# Editing an antibody Fv against a DUF596 protein

The target is a DUF596 domain-containing protein from Enterobacterales: MISELSEKEYKELADAAEGQTLDAILCYAVPDPCPPGFTFSERRELFFWVLKRLLNDGRIRLAKHGKFLEGSVEEQVELFRRAFPLTEPEMEDGIWFFDEACPGGAVWVLKDGSLEWT

The starting Fv, numbered sequentially along each chain: VH: EVQLVQSGAEVKKPGSSVKVSCKASGGNSRLLYASWVRQAPGQGLEWMGGIDTEYGTTNYAQKFQGRVTITADESTSTAYMELSSLRSEDTAVYYCARGLGPKPPGIYSWGQGTLVTVSS VL: NFMLTQPHSVSESPGKTVTISCTRSSGSYNLGERYWYQQRPGSAPTTVIYRASNRKSGVPDRFSGSIDSSSNSASLTISGLKTEDEADYYCQSYDKSLNEMVFGGGTKLTVL

All structures and binding outcomes here are computed predictions, not measurements.

1. Q: Is binding diminished in the light-chain L98V variant? A: No, it is predicted to be about the same. Neither leucine nor the smaller valine keeps hold of the target from this CDR-L3 position. The starting design remains the reference, the best design so far, on which each trial builds.

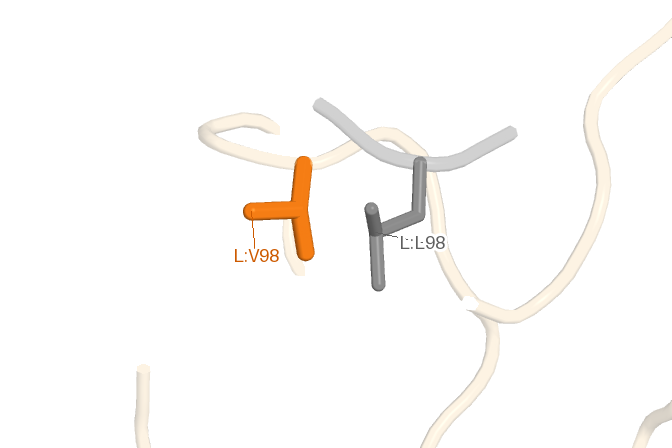
Light-chain L98V, with no target residue near enough to draw; close-ups show old side chains gray, new ones orange and target residues blue. In every panel, a dashed line is a polar contact in that particular model; only those that persist from model to model count as bonds in the text.

2. Q: Say we engineer light-chain G32R and R34I into CDR-L1. Gain, loss, or no real change? A: A predicted gain, and this becomes the reference. Gly32 hydrogen-bonds through its backbone to target Tyr28, whereas Arg32 bonds to that tyrosine's backbone and also packs against the residue. Position 34 makes no lasting contact either way. The added packing may help, but contacts also change elsewhere, and neither edit can be credited alone.

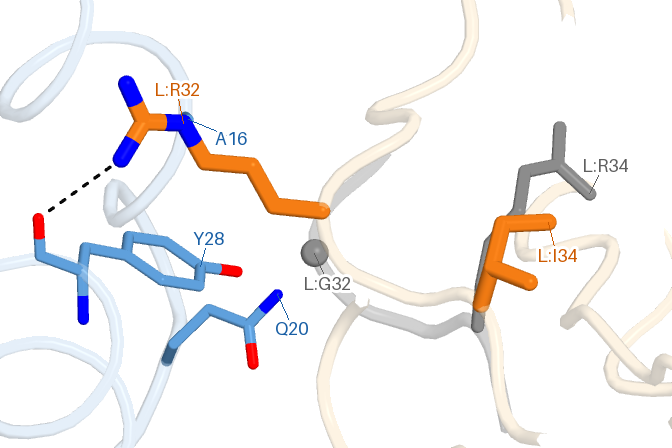
Light-chain G32R and R34I with target Ala16, Gln20 and Tyr28.

3. Q: What is the impact of heavy-chain G101I on binding strength? A: Predicted strength decreases. In CDR-H3, Gly101 only grazes target Phe98, while isoleucine packs against both Phe98 and Asp23. Other heavy-chain contacts form, but light-chain Tyr50 and Ser57 lose part of their hold on target Asp93. Bulk here may disturb the wider fit.

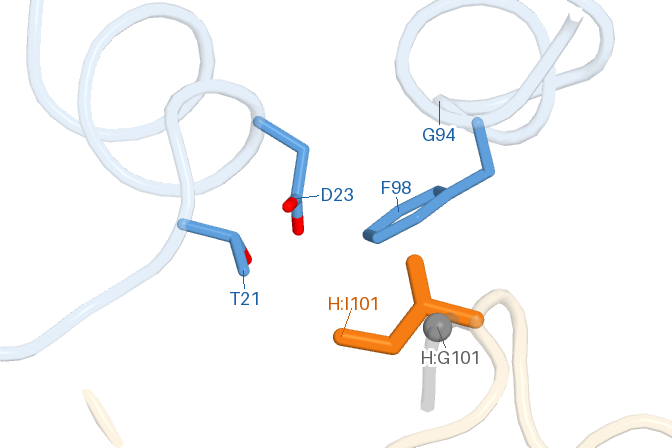
Heavy-chain G101I with target Thr21, Asp23, Gly94 and Phe98.

4. Q: Is binding impaired by light-chain N54I and K96Y? A: Yes, severely, in the prediction. In CDR-L2, position 54 rests against target Cys27 before and after. In CDR-L3, position 96 trades a salt bridge with target Glu116 for a hydrogen bond to target Gln20. Light-chain Tyr50 also loses its hydrogen bond to target Asp93. These polar losses may matter, though the two edits' effects cannot be separated.

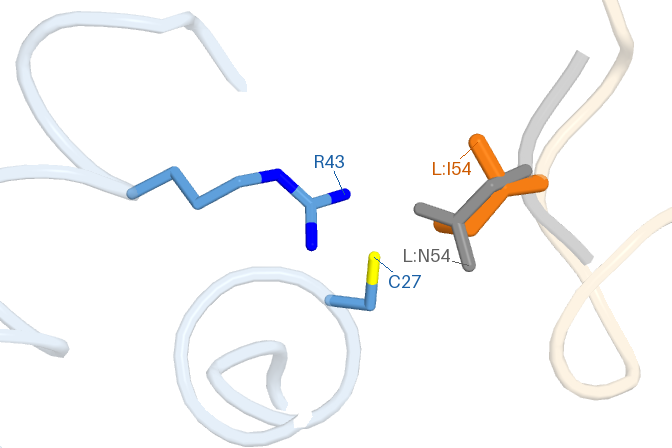
Light-chain N54I with target Cys27 and Arg43.

5. Q: Would the light-chain R51W variant bind more weakly than the reference, or more strongly? A: Far more weakly, as modelled. Arg51 in CDR-L2 forms a salt bridge with target Asp23 and lies against Ala24 and Cys27 in the same helix. Tryptophan keeps that packing and reaches target Gln20, but offers Asp23 only a neutral hydrogen bond. Extra surface apparently cannot replace the charge pair.

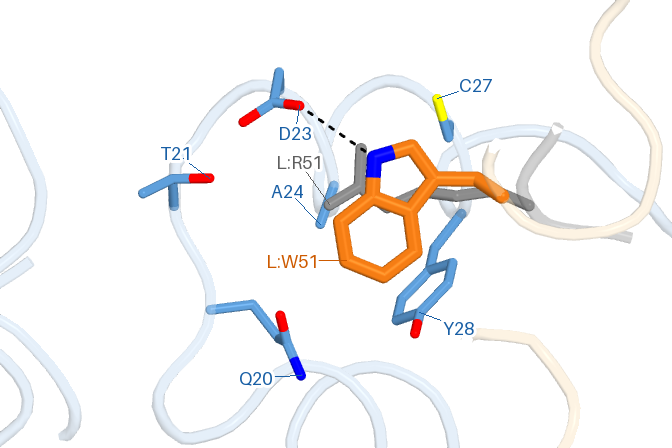
Light-chain R51W with target Gln20, Asp23, Ala24 and Cys27.

6. Q: Is binding diminished in the heavy-chain K103E variant? A: Yes, predicted binding is diminished. Lys103 in CDR-H3 packs against target Thr118, while glutamate merely brushes that residue and the target loop from Gly19 to Thr21. Either the shorter reach or the reversed charge could be responsible.

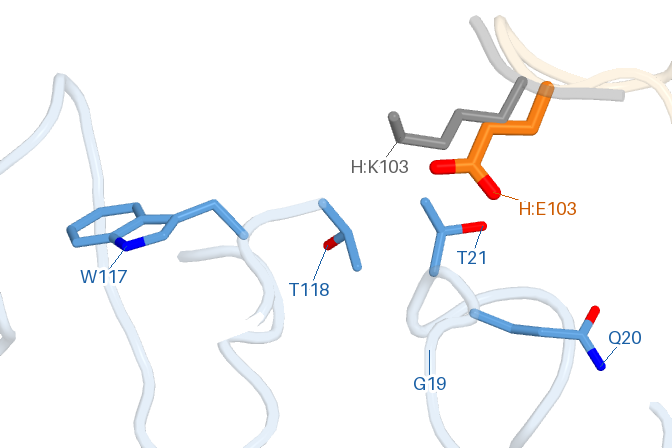
Heavy-chain K103E with target Gly19, Gln20, Thr21 and Thr118.

7. Q: Say we introduce heavy-chain G101L and light-chain S57K. Gain, loss, or no real change? A: A large predicted loss. Leu101 gains packing against target Phe98. In CDR-L2, Ser57 hydrogen-bonds to target Asp93 through both backbone and side chain, but lysine hardly reaches it, and light-chain Tyr50 loses hold of it too. An opposite charge does not guarantee a salt bridge, although either edit could be behind the loss.

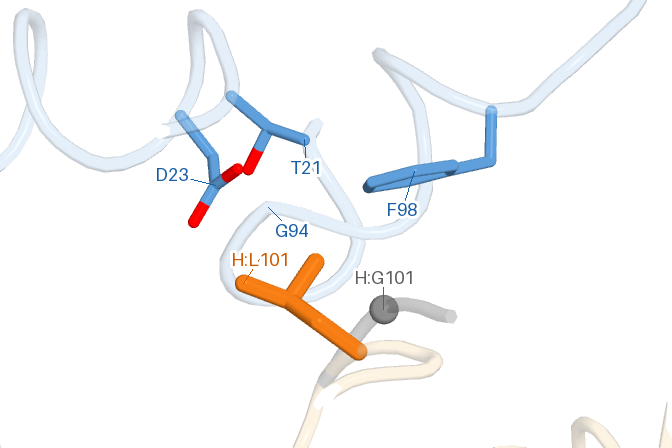
Heavy-chain G101L with target Thr21, Asp23, Gly94 and Phe98.

8. Q: How do heavy-chain N28V and light-chain N30W affect binding strength? A: Computed strength decreases. In CDR-H1, valine preserves Asn28's packing against target Ile95. In CDR-L1, Asn30 hydrogen-bonds to target Tyr28 and the backbone of target Ala16, whereas tryptophan simply leans on Ala16. Losing those bonds is a plausible cause, but the valine may contribute.

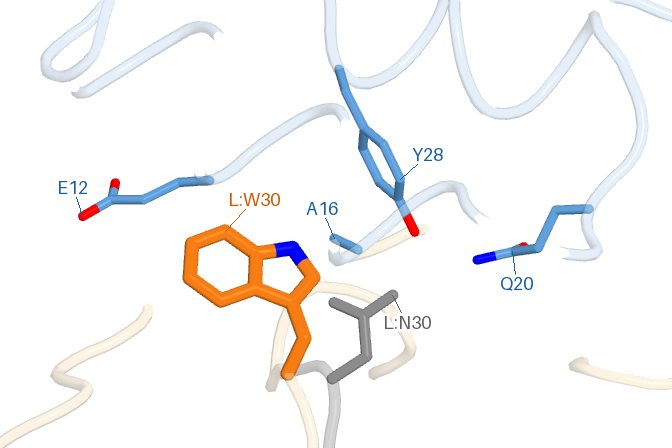
Light-chain N30W with target Glu12, Ala16, Gln20 and Tyr28.

9. Q: Is binding impaired by light-chain N54H and S57D? A: Yes, it is predicted to be impaired. His54 still packs against target Cys27 and adds a hydrogen bond to its backbone. Asp57 keeps the backbone bond to target Asp93 but loses the one from serine's hydroxyl. Placing two carboxylates together may outweigh anything histidine adds.

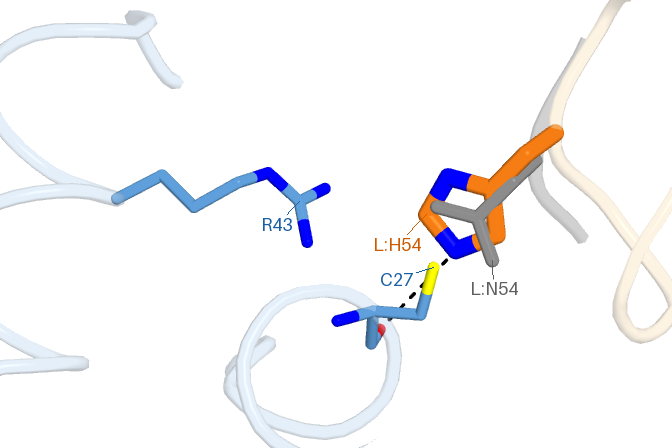
Light-chain N54H with target Cys27 and Arg43.

10. Q: Would the light-chain R51K variant bind more weakly or more strongly? A: More weakly, the prediction suggests. Lysine packs against target Ala24, Cys27 and Tyr28 and hydrogen-bonds to Gln20, but the salt bridge to target Asp23 disappears and the Fv shifts on the target. As tryptophan also loses this bridge, the site seems to need arginine's reach and shape along with its charge.

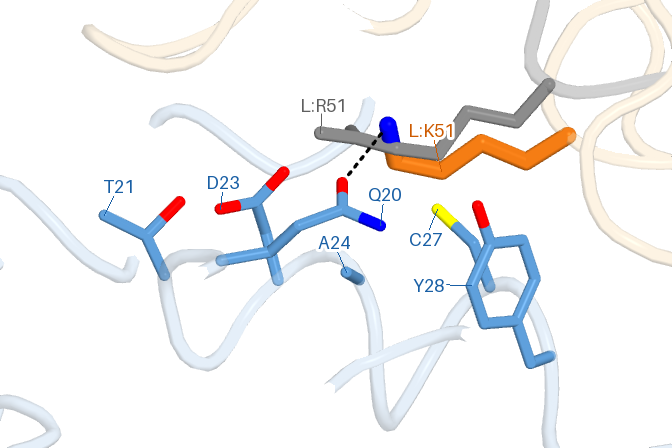
Light-chain R51K with target Gln20, Asp23, Ala24, Cys27 and Tyr28.

11. Q: Is binding diminished with heavy-chain N28H and L100Y? A: No, predicted binding is enhanced, and both edits join the reference. His28 exchanges asparagine's contact with target Ile95 for a hydrogen bond to Glu92 and packing against Asp99. In CDR-H3, Tyr100 keeps leucine's contact with target Asp93 but lets go of Ile95. Polar rings may suit this acidic stretch, though neither edit is tested alone.

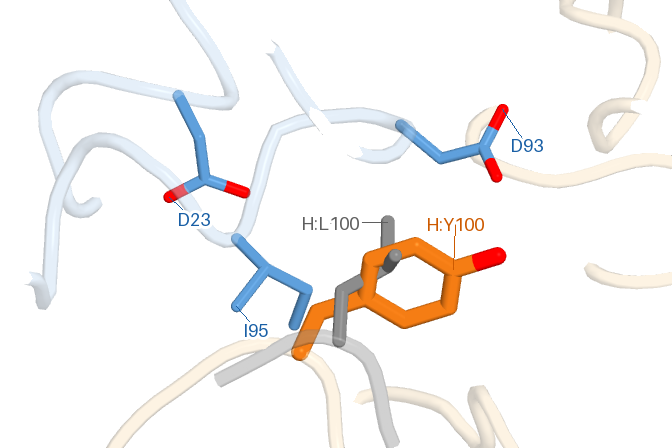
Heavy-chain L100Y with target Asp23, Asp93 and Ile95.

12. Q: Say we engineer in heavy-chain G101W and light-chain E33Y. Gain, loss, or no real change? A: A large computed loss. Trp101 finds no stable contact. In CDR-L1, Tyr33 keeps glutamate's packing against target Gln20 but drops its hydrogen bond to Tyr28. The Fv moves, and heavy-chain Tyr100, Pro102 and Tyr108 lose contacts with target Asp93 or Phe98. This fits crowding within CDR-H3, without proving it.

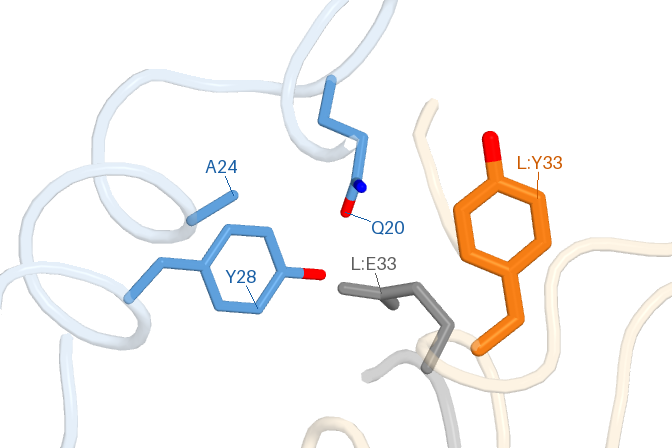
Light-chain E33Y with target Gln20, Ala24 and Tyr28.

13. Q: What does light-chain E100A do to binding strength? A: Predicted strength increases, making this the reference. Neither residue at this CDR-L3 position steadily touches the target, so direct contacts do not explain the result. Elsewhere, heavy-chain Tyr100 moves its packing from target Asp93 to Gly94, Ile95 and Phe98, while heavy-chain Pro102 and Tyr108 lose contacts. Removing a negative charge might help against an acidic target, or let the loops resettle.

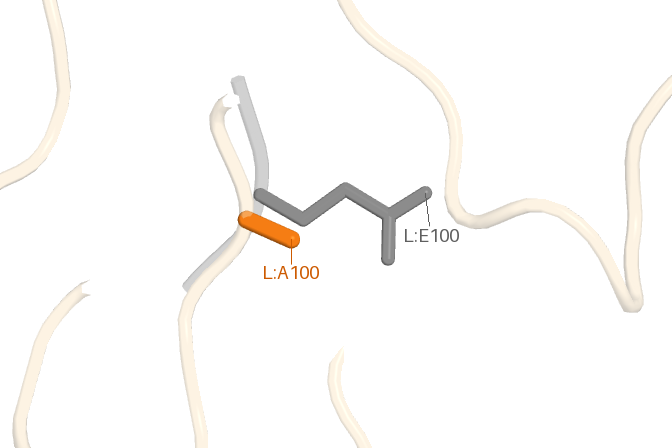
Light-chain E100A, with no target residue near enough to draw.

14. Q: Is binding impaired by heavy-chain H28R and Y100L? A: Yes, modelled binding is impaired. Arg28 keeps histidine's current packing against target Ile95 and Asp99 and adds salt bridges to Glu92 and Asp99. Restoring leucine, however, gives up tyrosine's hydrogen bond to the target Asp93 backbone and its packing against Gly94 and Phe98. Light-chain Lys56 also loses its salt bridge to target Asp93. The new charge pairs apparently fail to compensate.

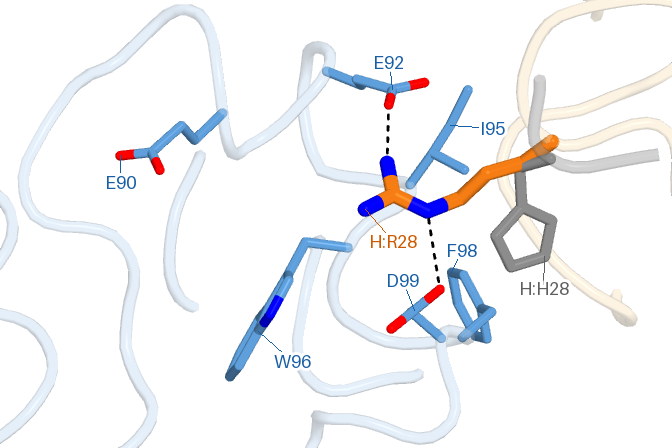
Heavy-chain H28R with target Glu92, Ile95, Phe98 and Asp99.

15. Q: Would a variant with heavy-chain G101Y and light-chain R32H bind more weakly or more strongly? A: Much more weakly, by prediction. Tyr101 packs against target Phe98, which glycine only skims, and His32 retains arginine's packing against target Tyr28. Meanwhile, heavy-chain Tyr100 leaves target Gly94, and the bridge from light-chain Lys56 to target Asp93 breaks. Bulk at position 101 is again a likely contributor, though histidine may share the blame.

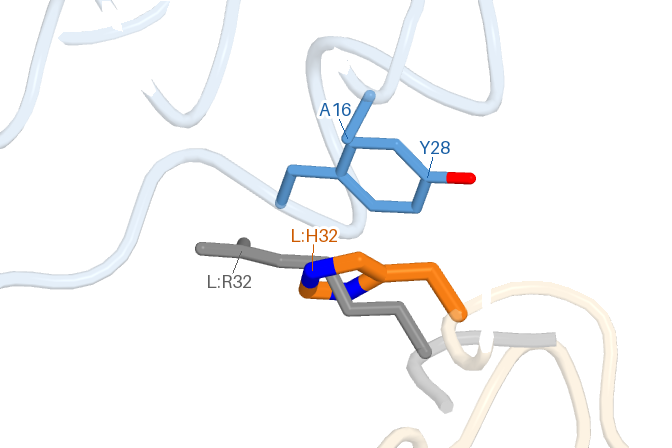
Light-chain R32H with target Ala16 and Tyr28.

The best design comes from trial 13 and is predicted to bind far better than the start. It carries heavy-chain N28H and L100Y with light-chain G32R, R34I and E100A.

Its sequence: VH: EVQLVQSGAEVKKPGSSVKVSCKASGGHSRLLYASWVRQAPGQGLEWMGGIDTEYGTTNYAQKFQGRVTITADESTSTAYMELSSLRSEDTAVYYCARGYGPKPPGIYSWGQGTLVTVSS VL: NFMLTQPHSVSESPGKTVTISCTRSSGSYNLREIYWYQQRPGSAPTTVIYRASNRKSGVPDRFSGSIDSSSNSASLTISGLKTEDEADYYCQSYDKSLNAMVFGGGTKLTVL

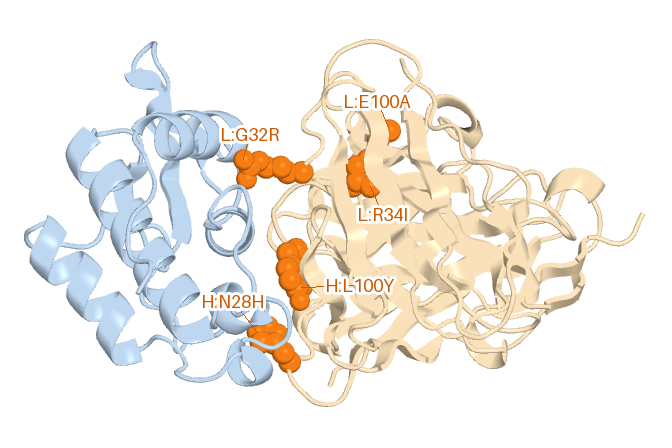
The final complex, with the target pale blue, the binder pale orange and side chains that differ from the start as orange spheres.

The predictions favor a binder that holds two target patches. On the first, from Ala16 to Tyr28, they favor arginine at light-chain 51, paired with target Asp23. Light-chain Asn30 and Glu33 supply hydrogen bonds to target Tyr28, while light-chain Arg32 and Asn54 pack against target Tyr28 and Cys27, respectively.

On the second patch, from Glu92 to Asp99, they favor a small hydrogen-bond donor, light-chain Ser57, at target Asp93, supported by light-chain Tyr50 and the positive Lys56. The polar rings of heavy-chain His28 and Tyr100, favored as a pair, cover the area around target Ile95 and Phe98 alongside heavy-chain Arg30 and Leu32.

The predictions also favor glycine at heavy-chain 101, where every variant with a larger residue fares worse, though only isoleucine is tested alone. They argue against glutamate at heavy-chain 103 or light-chain 100, and against trading well-placed polar bonds for extra bulk.